# An antibody Fv against a bacterial DUF5615 protein

The starting design was an antibody Fv, modelled against loops and strands of a bacterial DUF5615 domain-containing protein.

Starting design: VH: QVQLVQSGAEVKKPGASVKVSCKASGYTFTDYYIHWVRQAPGQGLEWMGRIVIAIGYTKYAPRLQDRVTMTRDTSTSTVYMELSSLRSEDTAVYYCARLNDFGDGMDYWGQGTTVTVSS VL: DVVMTQSPLSLPVTLGQPASISCKSSQSLRLDISSSALNWFQQRPGQSPRRLIYEASNRDSGVPDRFSGSGSGTDFTLKISRVEAEDVGVYYCMQSLEAPITFGQGTRLEIK

Target: MKILADENVFEPIIEYLRSKGYEVISVRSPELSGASDDEIYQKAVRGKLTIVTMDKDFLRIRRFPPDACGGIILIKIYRRRVDETTEIFRSRFEQLNEQKIQGKLVIITSEGIRIRSSVG

Predicted starting complex, target first:
């Protein structure tokens, strides 16, 4: 699974994902800096990348169907320290596998995981 | 009020194609997906595929994907389903549906279009 | 493909009595702790299908409260607490988690 991480995803989360063996492309790179949600999404569609983001606009699965890309992981954890957010993300992500993520919107909160499917 | 109105019944010979239309009204057409579901006489429901209206992205049932094409025209709020290389087993009622895939409203179905493929 | 298996396929019921329809999926449909991508549809004779239940247990607007859905993961049940004459028809479960979307075979409910 290849990951496209949005500019708001904390660096320790990117480091964790890389430590698990995933290729992670960051939007913070100079080529992608300032990209709109549509531009990020189109890149993910072209490359079949899994988006990791903190931007709630990706809840709009009628605009951003997750099955046209590799899937979307939304980190819906706000107003917490980086270390708390990272630990919650790690804990929830360990419960997932590529089958559960592929083509889905996976919403990670402090309370659990919620999956949305754009097929139906 | 939401409505999906389909084109009329069709009679076709094997090997021909059929194109069924589904005109939507009563809602913002580009905000929803449209699914196509068919039902052979006396049989259950079969999902054929779905189109994401906003971007035109389609997903088809694998056993039909070589023969089915779904398109939309946002200027007329109309979805089309075309099935090619028709066989007698394609005889069915074809439904378009706005399935509320996200659980936040009612589903809406067209009235159905009977397609008969004479052998 | 996710295989959806309903039982029974034919369900004769006395008016006013309860009815129960089972649906099993070949793989988990779980969305979170409490919900699954499992839907129940009713098709009355000569009509288009109508959704009754979404996410295993939520009734659609306008669906009578005598209909209830339960279950999670792979095992699901639709119950009708008191069958009425208007409930005659075929009931389908449908999974909406994985493409292709797949339906159960249908359960024909009839008044005996």
């Amino acid at each position: 699974m290849k990951i496209l991480a949005d500019e708001n995803v904390f660096e320790p989360i990117i480091e964790y994902l890389r430590s698990k063996g995933y290729e992670v492309i960051s939007v913070r790179s100079p080529e992608l800096s300032g990209a709109s949600d549509d531009e990020i999404y189109q890149k993910a569609v072209r490359g079949k990348l899994t988006i990791v983001t903190m931007d709630k606009d990706f809840l709009r699965i009628r605009r951003f169907p997750p099955d046209a890309c590799g899937g979307i992981i939304l980190i819906k954890i706000y107003r917490r320290r980086v270390d708390e957010t990272t630990e919650i993300f790690r804990s929830r992500f360990e419960q997932l596998n590529e089958q559960k993520i592929q083509g889905k919107l996976v919403i990670i909160t402090s309370e659990g995981i919620r999956i949305r499917s754009s097929v139906g | 009020q939401v409505q999906l109105v389909q084109s009329g019944a069709e009679v076709k010979k094997p090997g021909a194609s059929v194109k069924v239309s589904c005109k939507a009204s009563g809602y913002t057409f580009t905000d929803y997906y449209i699914h196509w579901v068919r039902q052979a006489p006396g049989q259950g429901l079969e999902w054929m595929g779905r189109i994401v209206i906003a971007i035109g992205y389609t997903k088809y049932a694998p056993r039909l994907q070589d023969r089915v094409t779904m398109t939309r025209d946002t200027s007329t709020s109309t979805v089309y389903m075309e099935l090619s290389s028709l066989r007698s087993e394609d005889t069915a009622v074809y439904y378009c549906a706005r399935l509320n895939d996200f659980g936040d409203g009612m589903d809406y179905w067209g009235q159905g279009t009977t397609v008969t493929v004479s052998s | 493909d996710v295989v959806m298996t309903q039982s029974p396929l034919s369900l004769p019921v006395t008016l006013g009595q309860p009815a129960s329809i089972s649906c099993k999926s070949s793989q988990s449909l779980r969305l979170d702790i409490s919900s699954s991508a499992l839907n129940w549809f009713q098709q009355r004779p000569g009509q288009s299908p109508r959704r009754l239940i979404y996410e295993a247990s939520n009734r659609d607007s306008g669906v009578p409260d005598r209909f209830s859905g339960s279950g999670s993961g792979t095992d699901f049940t639709l119950k009708i607490s008191r069958v009425e004459a208007e409930d005659v028809g075929v009931y389908y479960c449908m999974q909406s988690l994985e493409a292709p979307i797949t339906f159960g075979q249908g359960t024909r409910l009839e008044i005996k």

Binder residues carry H: or L: for heavy or light chain, target residues have no prefix, and numbering is sequential along each chain. The heavy chain covered the target loop around Arg62 and Pro65, reaching to Asp67. The light chain faced Lys104 and Arg114, and both chains met the tail ending in Val119 and Gly120. All structures and binding effects here were computed, and only experiments could confirm them.

## Around Arg114 and Arg62

We began with L:Glu55Trp in CDR-L2, and predicted affinity was lower. The glutamate had formed a salt bridge with Arg114, whereas tryptophan lay against Arg116. Arg114 also lost its bonds to L:Asp32 and L:Ser35, so a bulky, neutral ring probably unsettled the whole polar cluster.

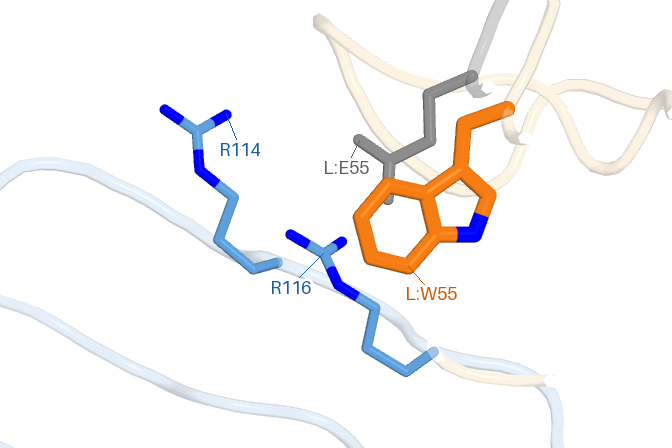
L:Glu55Trp is shown with the old side chain gray, the new one orange, and target residues Arg114 and Arg116 blue. Each close-up shows one of several predicted models, with close polar atoms joined by dashes; some don't hold up in repeat predictions, and the text doesn't count them.

H:Phe102Met, in CDR-H3, was predicted to be beneficial and became the baseline, the design on which further edits were made. Phenylalanine had rested against Ile61 and Arg62; methionine kept Ile61 and reached Arg116 instead. A flexible hydrophobic chain may fit between the loop and the tail more easily than a rigid ring.

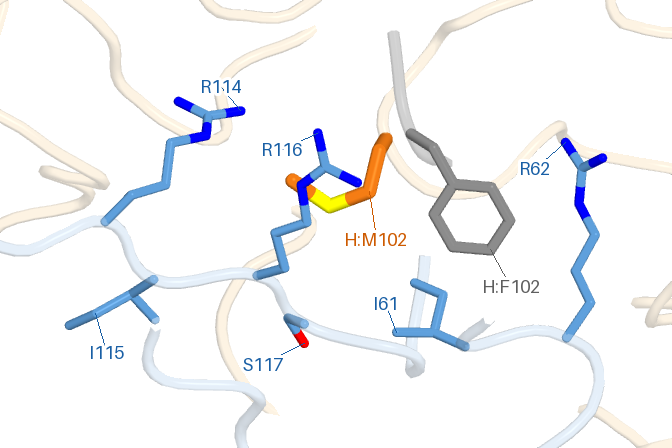
H:Phe102Met is shown with target residues including Ile61, Arg62 and Arg116.

The next mutant combined H:Ala54Glu in CDR-H2 with L:Leu97Tyr in CDR-L3. It was expected to be a stronger binder, and both edits joined the baseline. Where alanine had made no steady contact, glutamate formed salt bridges with Arg62 and Arg63. Tyrosine stayed against Lys104, although the backbone hydrogen bond from that position to Ser117 was lost. The pose also shifted, and H:Asp31 paired with Arg62. Charge pairing is a plausible explanation, but we cannot credit either edit alone.

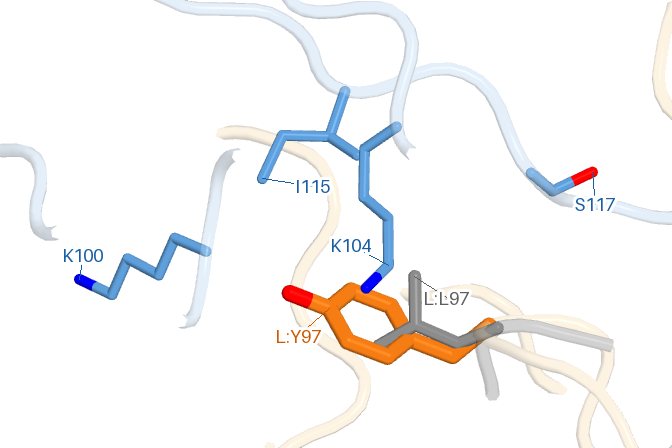
L:Leu97Tyr is shown with the target's Lys100, Lys104, Ile115 and Ser117.

With L:Asp32Tyr in CDR-L1, predicted affinity was much lower, and the baseline stood. The salt bridge to Arg114 gave way to contacts with Gln95 and Ile113. L:Ser35 lost its hydrogen bond to Arg114, and L:Leu31 its backbone pairing with Ile115. The aspartate seems to have helped hold this loop against the target strand.

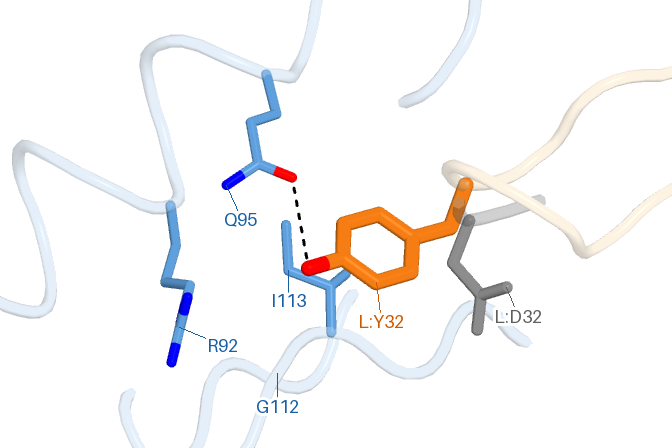
L:Asp32Tyr is shown near the target's Gln95 and Ile113, with the old binder laid onto the new pose.

## The target's tail and neighbouring strands

H:Leu99Lys, in CDR-H3, made the Fv far less likely to bind, by the model, and was dropped. Leucine had sat against Val119. The mutant could not be placed reliably on the target, so we can only infer that a charge was poorly tolerated at this hydrophobic contact.

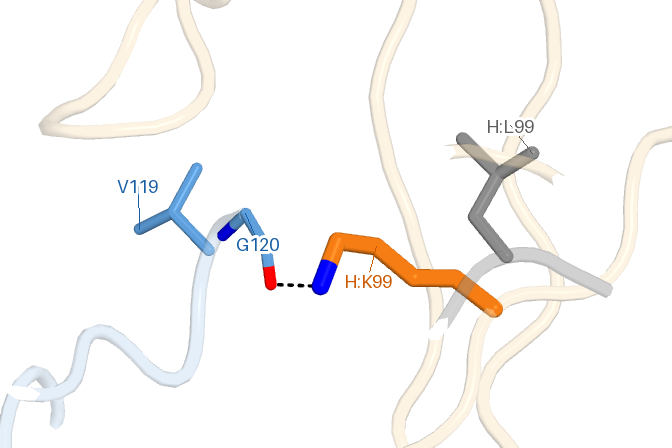
H:Leu99Lys is shown with the target's Val119 and Gly120.

Back in CDR-L3, L:Tyr97Ile was predicted to be deleterious, so tyrosine stayed. It had lain against Lys104, while isoleucine only grazed Lys104, Ile115 and Ser118. An aromatic face probably offers the long lysine side chain more surface than a short, branched residue can.

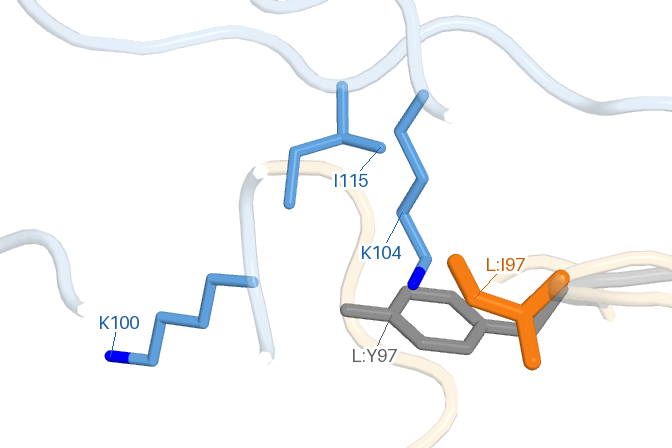
L:Tyr97Ile is shown with the target's Lys100, Lys104 and Ile115.

The CDR-H1 mutant H:Tyr33Asn was expected to be a weaker binder than the baseline. Tyrosine had hydrogen-bonded to the Ile61 backbone and touched Ile61, Val119 and Gly120. Asparagine reached only Gly120, bonding to its backbone, and Arg62 lost its salt bridges to H:Asp31 and H:Glu54. The smaller residue apparently could not span loop and tail.

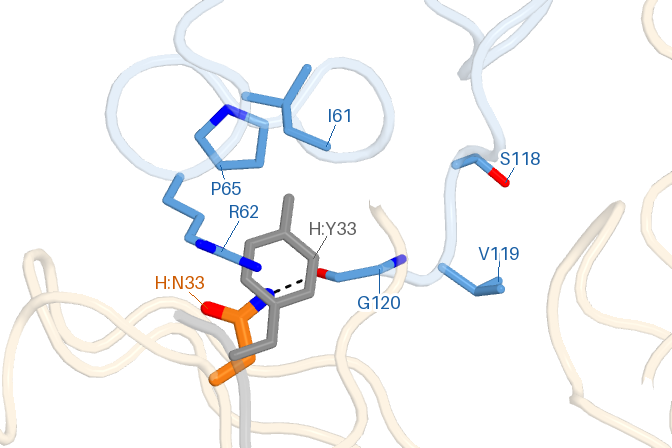
H:Tyr33Asn is shown with target residues including Ile61, Arg62, Val119 and Gly120.

For L:Leu31Glu in CDR-L1, predicted affinity was far lower than the baseline's. Leucine had contacted Arg114, Ile115 and Ser117 while its backbone paired with that of Ile115. With glutamate, no dependable binding arrangement emerged. Despite the nearby arginine, this position seems to need nonpolar surface, perhaps to shield the backbone hydrogen bond from water.

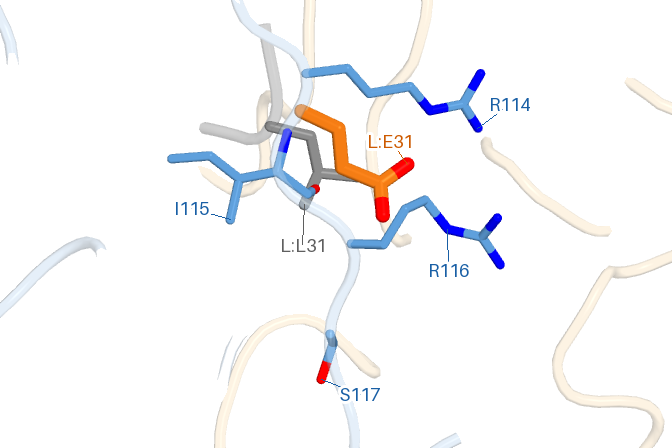
L:Leu31Glu is shown with target residues Arg114 through Ser117.

## CDR-H2 and the Arg62 loop

H:Glu54Pro left the Fv less likely to bind, by the model, and glutamate was retained. Its salt bridges to Arg62 and Arg63 were replaced by a glancing contact with Arg62, and H:Asp31 lost its bridge too. This supports a role for the acid in the earlier double mutant, although proline may also have constrained the backbone.

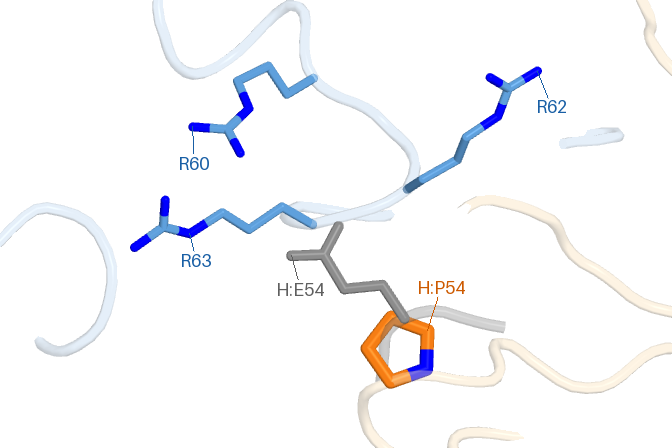
H:Glu54Pro is shown with the target's Arg60, Arg62 and Arg63.

Next door, H:Ile55Asp was predicted to be strongly deleterious and was set aside. Isoleucine had rested on Pro65, and the mutant's placement was too uncertain to read contacts from. A proline ring offers a carboxylate no partner, which may explain why an acid suited the neighbouring position and not this one.

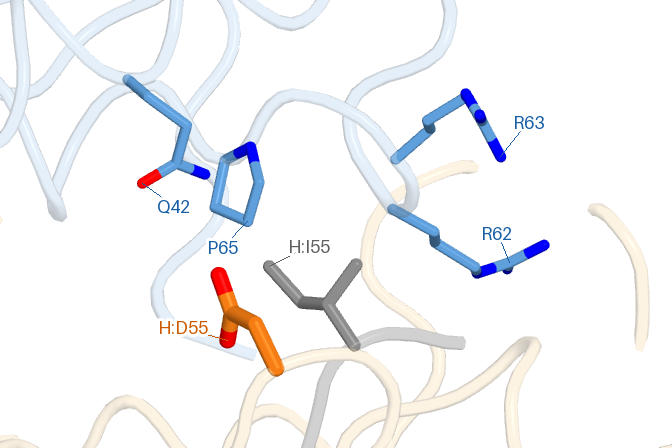
H:Ile55Asp is shown with the target's Gln42, Arg62, Arg63 and Pro65.

## The CDR3 loops

Predicted affinity was lower with L:Ile101Tyr in CDR-L3, leaving the baseline unchanged. Isoleucine had only brushed Ser118 and Val119, whereas tyrosine bonded to the Ser118 backbone and pressed against Val119. Elsewhere, new hydrogen bonds formed, but L:Leu31 lost its backbone pairing with Ile115, and H:Tyr57 its bond to the Asp67 backbone. Making room for the ring may have cost more than its contacts returned.

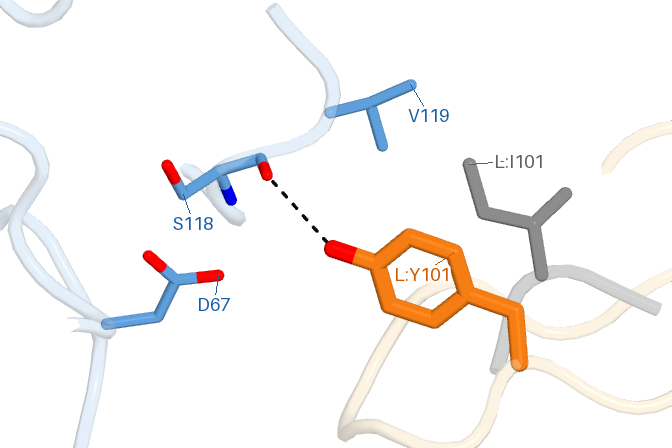
L:Ile101Tyr is shown with the target's Asp67, Ser118 and Val119.

In the same loop, L:Glu98Tyr was expected to give a weaker binder and was not kept. A salt bridge with Lys104 was exchanged for faint contacts with Gln99 and Lys104. Although L:Tyr97 gained hydrogen bonds, they apparently did not make up for the lost charge pair.

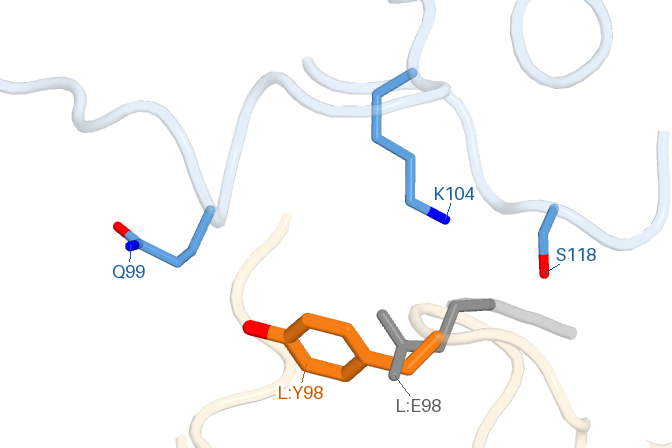
L:Glu98Tyr is shown with the target's Gln99, Lys104 and Ser118.

Returning to CDR-H3, H:Leu99Phe gave much lower predicted affinity, so leucine remained. The ring met Gly120 instead of Val119, and H:Asp101 lost contacts with Ser117 and Val119. Together with the lysine mutant, this suggests that the site selects for size and shape as well as hydrophobicity.

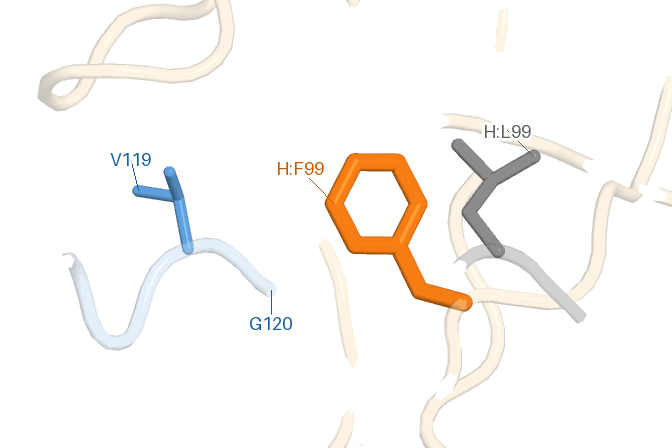
H:Leu99Phe is shown with the target's Val119 and Gly120.

On the light chain, L:Ala99Phe in CDR-L3 was predicted to be beneficial and entered the baseline. Alanine had scarcely reached Ser118; phenylalanine lay against both Ser118 and Asp67, and H:Tyr57 gained a hydrogen bond to Asp67. Here the ring probably filled available space without displacing its neighbours.

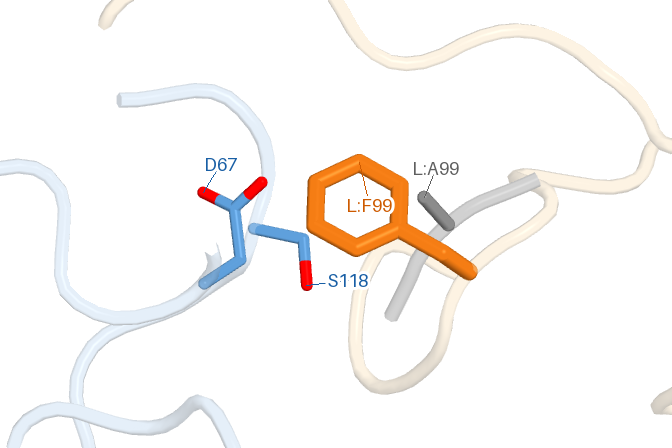
L:Ala99Phe is shown with the target's Asp67 and Ser118.

## The whole interface

The best design carried H:Ala54Glu, H:Phe102Met, L:Leu97Tyr and L:Ala99Phe. Its predicted affinity was far higher than the starting design's, and its interface was modelled with confidence.

Final design: VH: QVQLVQSGAEVKKPGASVKVSCKASGYTFTDYYIHWVRQAPGQGLEWMGRIVIEIGYTKYAPRLQDRVTMTRDTSTSTVYMELSSLRSEDTAVYYCARLNDMGDGMDYWGQGTTVTVSS VL: DVVMTQSPLSLPVTLGQPASISCKSSQSLRLDISSSALNWFQQRPGQSPRRLIYEASNRDSGVPDRFSGSGSGTDFTLKISRVEAEDVGVYYCMQSYEFPITFGQGTRLEIK

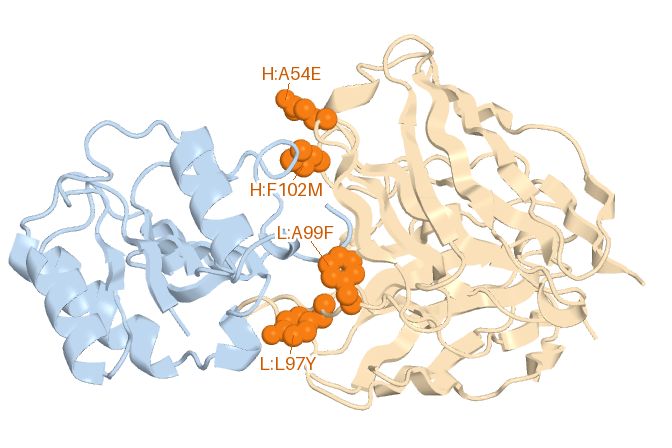
The final complex is shown with the target pale blue, the binder pale orange, and side chains that differ from the start as orange spheres.

So what does this target want? The predictions favored acids facing its basic residues: H:Glu54 at Arg62 and Arg63, L:Asp32 and L:Glu55 at Arg114, and L:Glu98 at Lys104. They favored aliphatic side chains on its nonpolar spots, with H:Ile55 on Pro65, H:Leu99 on Val119 and L:Leu31 on Ile115, along with a flexible H:Met102. Aromatic rings were preferred at H:Tyr33, L:Tyr97 and L:Phe99. The changes to avoid, by the model, were charges at those aliphatic contacts, and rings that replaced a salt bridge or crowded the tail around Val119.